# Shaping a nanobody against VF_1616

The surface that this nanobody comes to cover on UPF0319 protein VF_1616, from Aliivibrio fischeri, is made of short stretches of strand and the loops beside them. It mixes charged and polar side chains with aliphatic and aromatic ones.

Target sequence: AIQLTVPDEVELILVDNQEVKLESSFFSTTSTLDLENGKHQIVFRYNPVFKQGKDNIIVSSDIIVSTFSAEDKEISFKFPTYNSPEKAKAFNRDLNWELIDKNNNSIPFAQSQLIYNGMQVGRNIQFEVAKFNTTEHPAAFKEGMVTVTHKEIKNEQGDNTAEQMLHYWYEKADQATKERFLKSITNK

Starting binder, a 116-residue VHH: QLQLVESGGGLVQAGGSMRLSCAASGTIYPGLMGWHRQAPGKQRELVAKIQYSNPYYDDSVKGRFTISRDNTKNTVYLQMNSLKVEDTAVYYCAARGPGPGSEAYWGQGTQVTVSS

Folding the sequences together gives this model.
């Protein structure tokens, strides 16, 4: 299993295209998420805070999409140190954060940003990520995707949507998965 | 460290509205802020909490209460609508800094009394 430690500066929004239910507590300072071994996509915002006079200034990042693979790791985030709000604005350009294990070794990942030019109110991050995941970007997450587009259906096999999706996903599965699936439906 | 000052409590008739405010000051950024309440003879219970712009509500107040936060002033608000006699309690502001080892800080409390 993977244990992901999420610091307060990280606003974790989605994991594997599902909304996160990780709640902060007044009585517990540890925020962790347990994940199965393998490939995962996290979607988050980084919110560094600075004191400016009597006020606090939060320099929020754009939404970051990151995909990584790991097995039996304790993983945490590492962000650059910024001495000012102005310097922290460079984070959206540089994207120079890391995922690290308990030994401070880097975990490889792919990443991208979701840029939204409209109003933040009413923004649907889950929809944006689902659209992003249809692309060929290295950070796109294909696992758990159930939407079939007309561009990805090579021929129209099946009389209804459910049958068409069965044909589509079967043809995309690797041979071991196909064999397990066929065994499960023919021997029962 | 962190000081919390509540304001806005008082007496209101059932069905009425009231807004509570809590200002945080000190050297610690209050990453999590919220409200608990304690009615006579009952244990202190969570009412609402907010981190960034992500609110959470106890089921007993969902749809009636709204928590909001001004991150630049470290001030949290609780808008209480459609008040019921059972909402009568001392309301305590709470805040916690970020990261491991952080402790919760509490205000002195403000009385909310809802009369029938």

Residues are numbered sequentially along each chain, not by an antibody scheme. The structures and binding effects described here, however plausible, are computed rather than measured. Each variant is made from the best design so far, called the incumbent, and compared with it. The first incumbent is the starting binder, which the model cannot place reliably on the target.

1. Following G101T in CDR3, the predicted complex is probably less stable. Threonine adds a branched side chain where glycine leaves the backbone flexible, but neither design has a dependable pose, so contacts cannot explain the result. The swap is dropped.

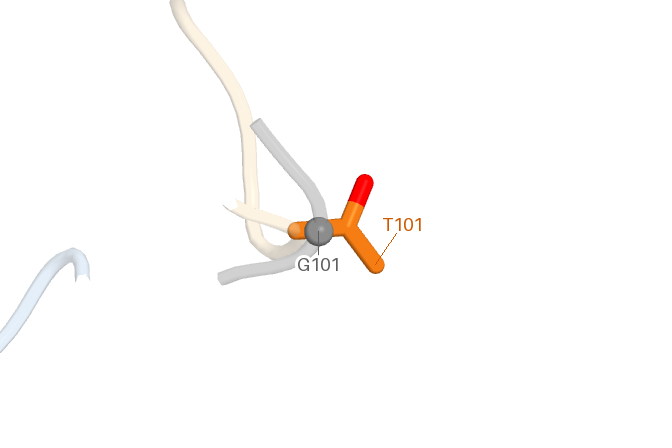
G101T, with the old binder overlaid on the new pose, the old side chain gray and the new one orange; target residues, blue in other close-ups, are too distant to be drawn. Dashes in these pictures mark polar contacts in a single prediction; some don't hold up in repeat predictions, and the text doesn't count them.

2. From what the model says, Y52S in CDR2 diminishes binding. Serine keeps a hydroxyl but gives up the aromatic ring. The ring may offer useful packing surface, although neither design is placed well enough to show it. Y52 stays.

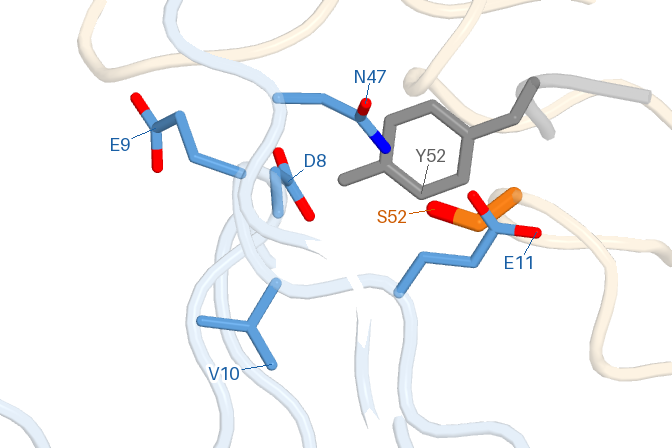
Y52S with target D8, E9, V10, E11 and N47.

3. For the variant with L32V in CDR1 and Y52N, the interface is predicted to bind worse. Both side chains shrink, and the pose remains uncertain. The loss cannot be assigned to either swap, and neither is kept.

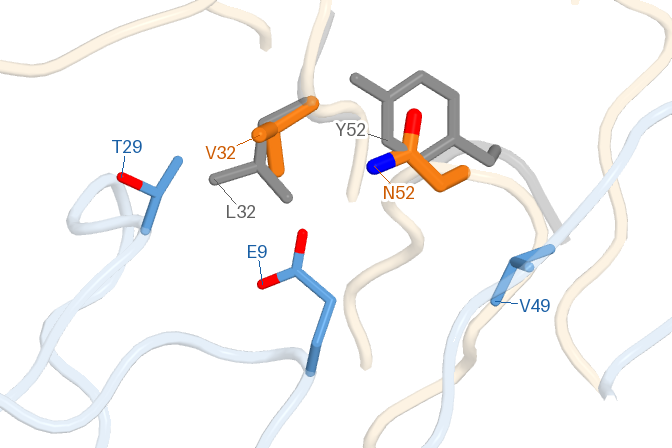
L32V and Y52N with target E9, T29 and V49, the old binder overlaid on the new pose.

4. In the presence of L32V and Y52G, modelled binding appears diminished, again without a trustworthy pose. Every small replacement for binder Y52 has now fared worse, which suggests that the ring matters, though only serine was tested alone. The starting binder remains the incumbent.

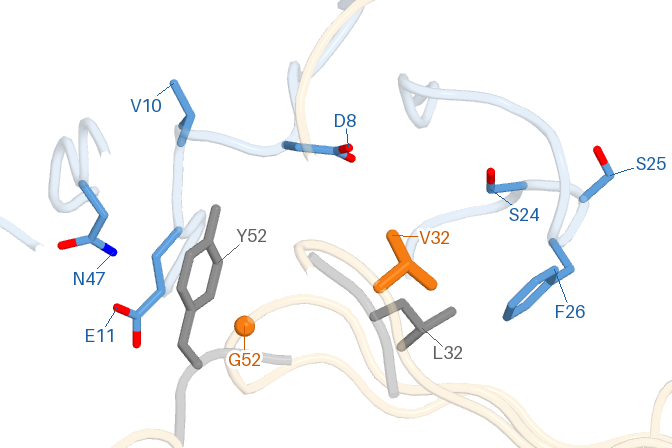
L32V and Y52G with target D8, V10, E11, S24, S25, F26 and N47.

5. G97V and P98L in CDR3, when compared with the incumbent, produce far tighter predicted binding. The binder now takes up a well-defined pose. Its V97 rests against target N56, while its L98 lies against target D8, E9 and V49. Leucine plausibly suits this spot because it can cover both the valine and the carbon portions of the acidic residues. Replacing a glycine and a proline may also reshape the loop, and the two contributions cannot be separated. Both swaps are carried forward.

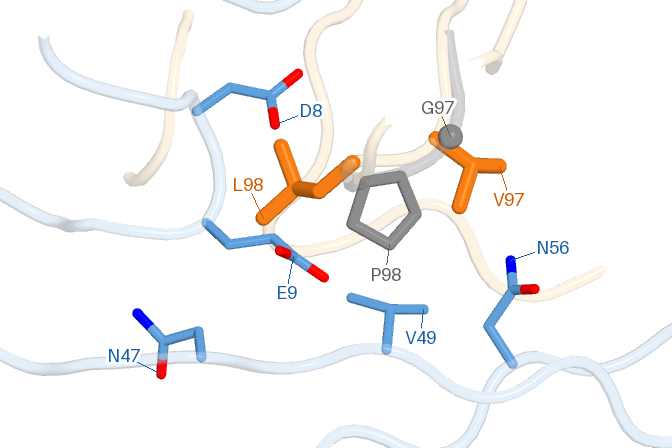
G97V and P98L with target D8, E9, N47, V49 and N56, the old binder overlaid on the new pose.

6. The variant with K49H and Y56W in CDR2 is set against the incumbent, and its computed binding is about the same. Binder K49 hydrogen-bonds to the backbone of target S24 and touches S24 and F26; histidine still bonds to S24 and meets F26. Tryptophan loses the bond from binder Y56 to the backbone of target L22. Elsewhere, the binder sheds contacts with target S24 and S25 and gains others with F26 and F27, so gains may offset losses. Neither swap is kept.

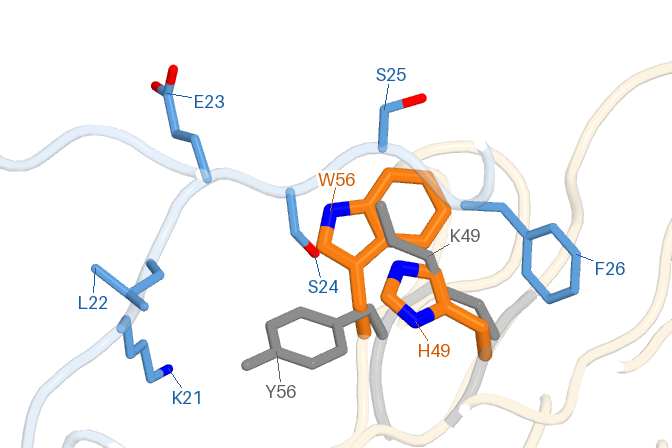
K49H and Y56W with the target stretch from K21 to F26.

7. Following Y29F in CDR1, the complex is predicted to be more stable. The swap removes only a hydroxyl, and either ring merely grazes target I58. Binder Q51 also loses its hydrogen bond to target S24, so the contacts do not explain the gain. F29 joins the incumbent.

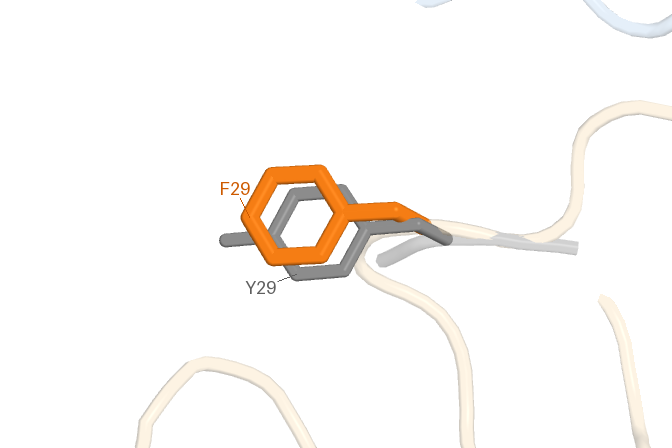
Y29F, with no target residue near enough to be drawn.

8. From what the model says, K49N with G99R in CDR3 likely has little effect on binding. Asparagine preserves a hydrogen bond to target S24 and contact with F26, but loses the salt bridge that lysine makes to target E23 in this incumbent. Arginine trades the glycine's backbone bond to target D8 for a bond to N56 and packing against V49 and K51. The pose shifts, and placing a positive charge beside target K51 may cancel some of the benefit. The incumbent stands.

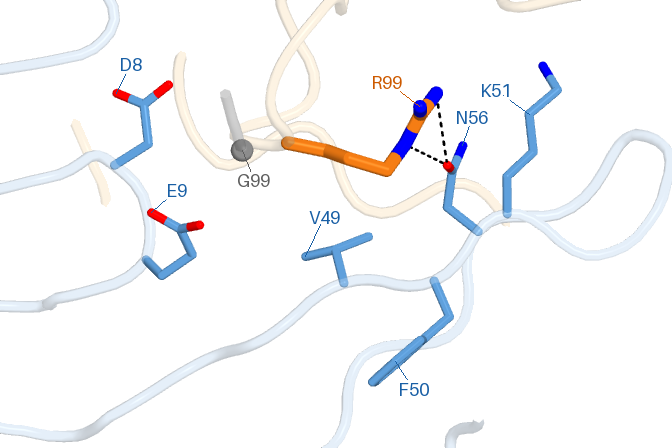
G99R with target D8, E9, V49, F50, K51 and N56.

9. For the variant with A94L and L98T in CDR3, the interface is expected to bind far worse. In the incumbent, binder A94 touches target F26, and binder L98 covers target D8, E9 and V49. After the swaps, the model can no longer settle on a pose. Leucine may crowd the phenylalanine, threonine may be too short and polar for its patch, or both. The pair is discarded.

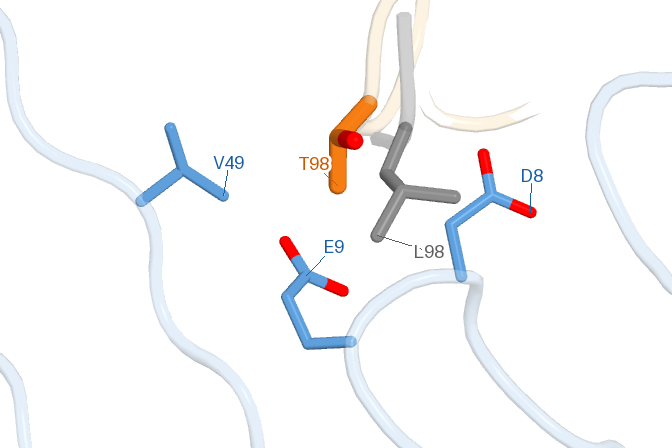
L98T with target D8, E9 and V49, the old binder overlaid on the new pose.

10. In the presence of L32M and G99H, predicted binding appears diminished. Binder L32 spans target S24, S25 and F26, whereas methionine meets only F26. Histidine loses the glycine's backbone bond to target D8 and finds no lasting partner. As the pose shifts, binder R96 and A104 let go of target F26. New contacts with target D8, V49 and I58 apparently do not make up for this, and both swaps are dropped.

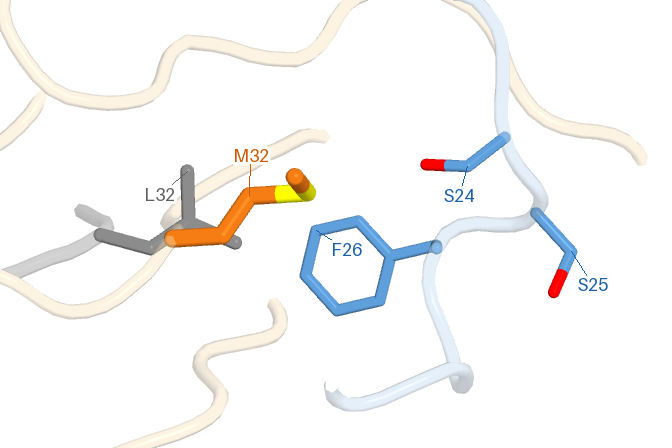
L32M with target S24, S25 and F26.

11. I28D and G31F in CDR1, when compared with the incumbent, probably produce looser binding in the model. Neither original residue contacts the target consistently. The aspartate now forms a salt bridge with target K51, and the phenylalanine leans on target D8. However, the pose shifts, taking binder P30 off target I58 and binder L32 off target S24 and S25. Attractive new contacts may thus come at the price of existing ones. The incumbent is unchanged.

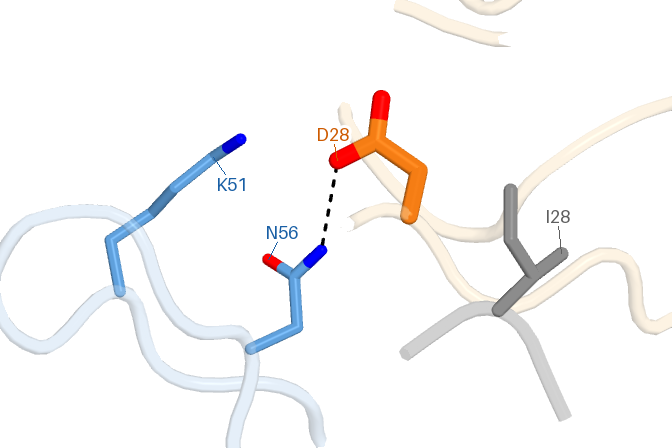
I28D with target K51 and N56.

12. The variant with I28D and, in CDR3, P100L is set against the incumbent, and its predicted binding is superior. This time binder D28 has no persistent partner. The proline only brushes target E9 and T29, while leucine settles against target V49 and K51, whose long carbon chain can accommodate a hydrophobic neighbour. In the shifted pose, binder R96 gains a bond to the backbone of target F26 and contact with F27, and binder Q1 makes a backbone bond with target K54, though some CDR1 contacts go. The new packing is a plausible cause, but neither swap is isolated. Both are carried forward.

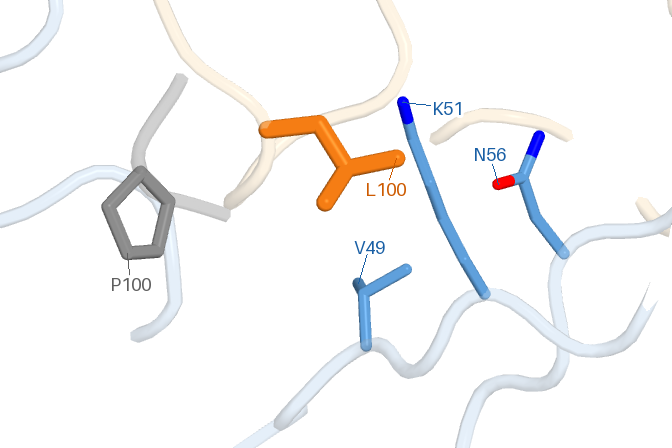
P100L with target V49, K51 and N56, the old binder overlaid on the new pose.

13. Following L32V and, in CDR2, N54T, the modelled complex is far less stable. Valine still touches target F26. Threonine packs against and hydrogen-bonds to target E11, where asparagine only skims L12 and V20. Despite this and new CDR1 contacts, binder K49, Y52 and Q1 lose their bonds to the backbone of target S24, D8 and K54, respectively. Those bonds may be worth more than their replacements, although either swap could be responsible. Neither is kept.

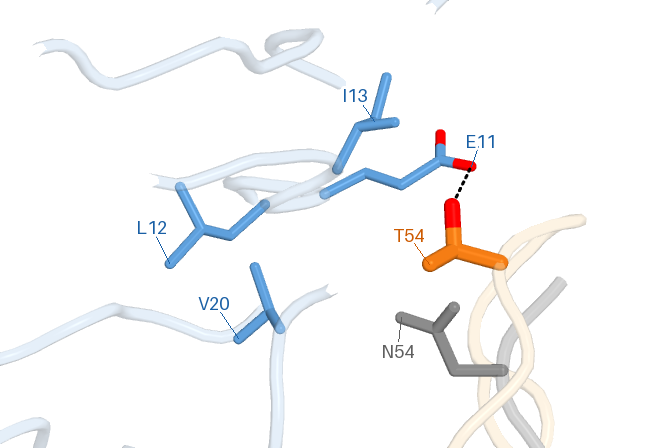
N54T with target E11, L12, I13 and V20.

14. From what the model says, V97I with L100S likely leaves binding about the same. Serine gives up the leucine's packing against target V49 and K51, retaining only a glancing touch on V49. Isoleucine keeps the valine's contact with target N56 and extends to V49, perhaps compensating. The incumbent retains V97 and L100.

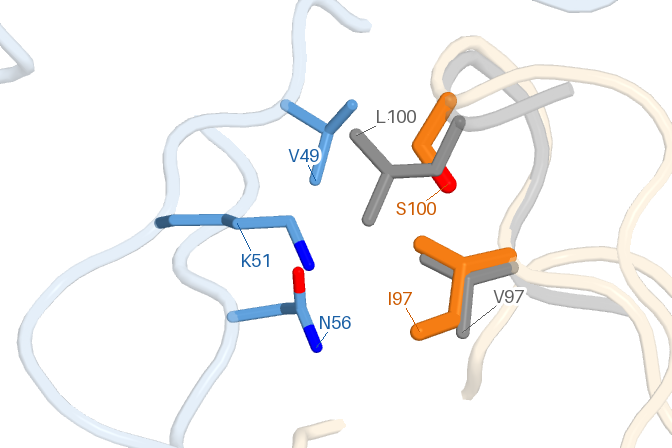
V97I and L100S with target V49, K51 and N56.

15. For the G31F and V97I variant, the interface is predicted to bind slightly better. Phenylalanine gives binder position 31 a contact with target D8 that glycine lacks, while isoleucine touches target N56 more lightly than valine does. Binder Y52 gains a hydrogen bond to target N47, binder N54 gains one to the backbone of target L12, and binder L98 picks up target E9. Against this, binder Q1 loses its backbone bond and L100 its packing, which may be why the gain is small. Both swaps are kept, with the credit unresolved.

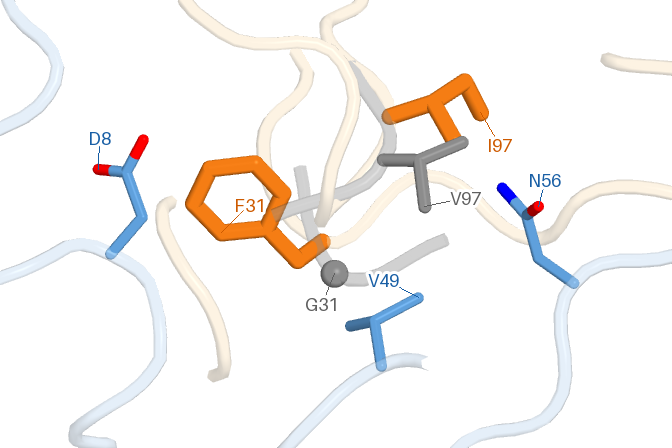
G31F and V97I with target D8, V49 and N56.

This last variant is the best overall. It differs from the start by I28D, Y29F, G31F, G97I, P98L and P100L, and is predicted to bind far better, through a confidently modelled interface.

Final sequence: QLQLVESGGGLVQAGGSMRLSCAASGTDFPFLMGWHRQAPGKQRELVAKIQYSNPYYDDSVKGRFTISRDNTKNTVYLQMNSLKVEDTAVYYCAARILGLGSEAYWGQGTQVTVSS

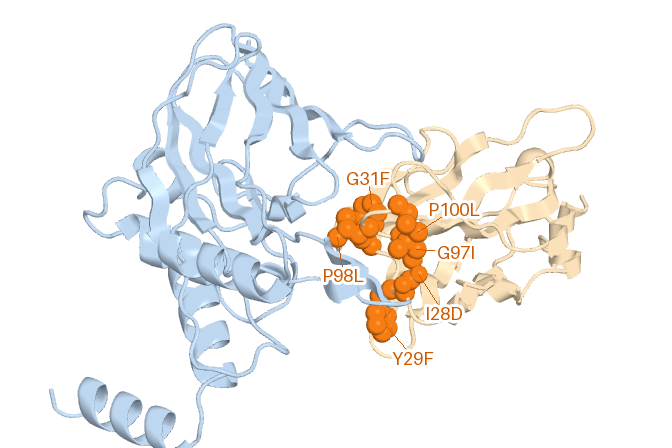
The whole final complex, with the target pale blue, the binder pale orange and the side chains that differ from the start as orange spheres.

The predictions favor a binder that surrounds the target's loop phenylalanines. Binder L32, H36, L46, K49 and A94 gather around target F26, while binder A104 and W106 meet target F27. Binder R96 touches both rings, hydrogen-bonds to the loop's backbone and forms a salt bridge with target D8. At binder position 49, a polar side chain that bonds to target S24 seems sufficient, since histidine and asparagine each appear in a neutral variant.

On the neighbouring surface, the predictions favor aliphatic residues at binder positions 97 and 98, with L98 covering target D8, E9, V49 and I58. They also favor tyrosine at binder 52, which lies against target E11 and bonds to D8 and N47, and, for unclear reasons, phenylalanine over tyrosine at binder 29. Support for binder D28, F31 and L100 depends on the accompanying swaps.

The predictions argue against small residues at binder 52 and against pairing a bulkier 94 with a shorter, polar 98. Every variant that replaces binder L32 also fares worse, though none replaces it alone. Finally, they give little reason to pursue a new salt bridge or hydrogen bond that costs existing contacts elsewhere.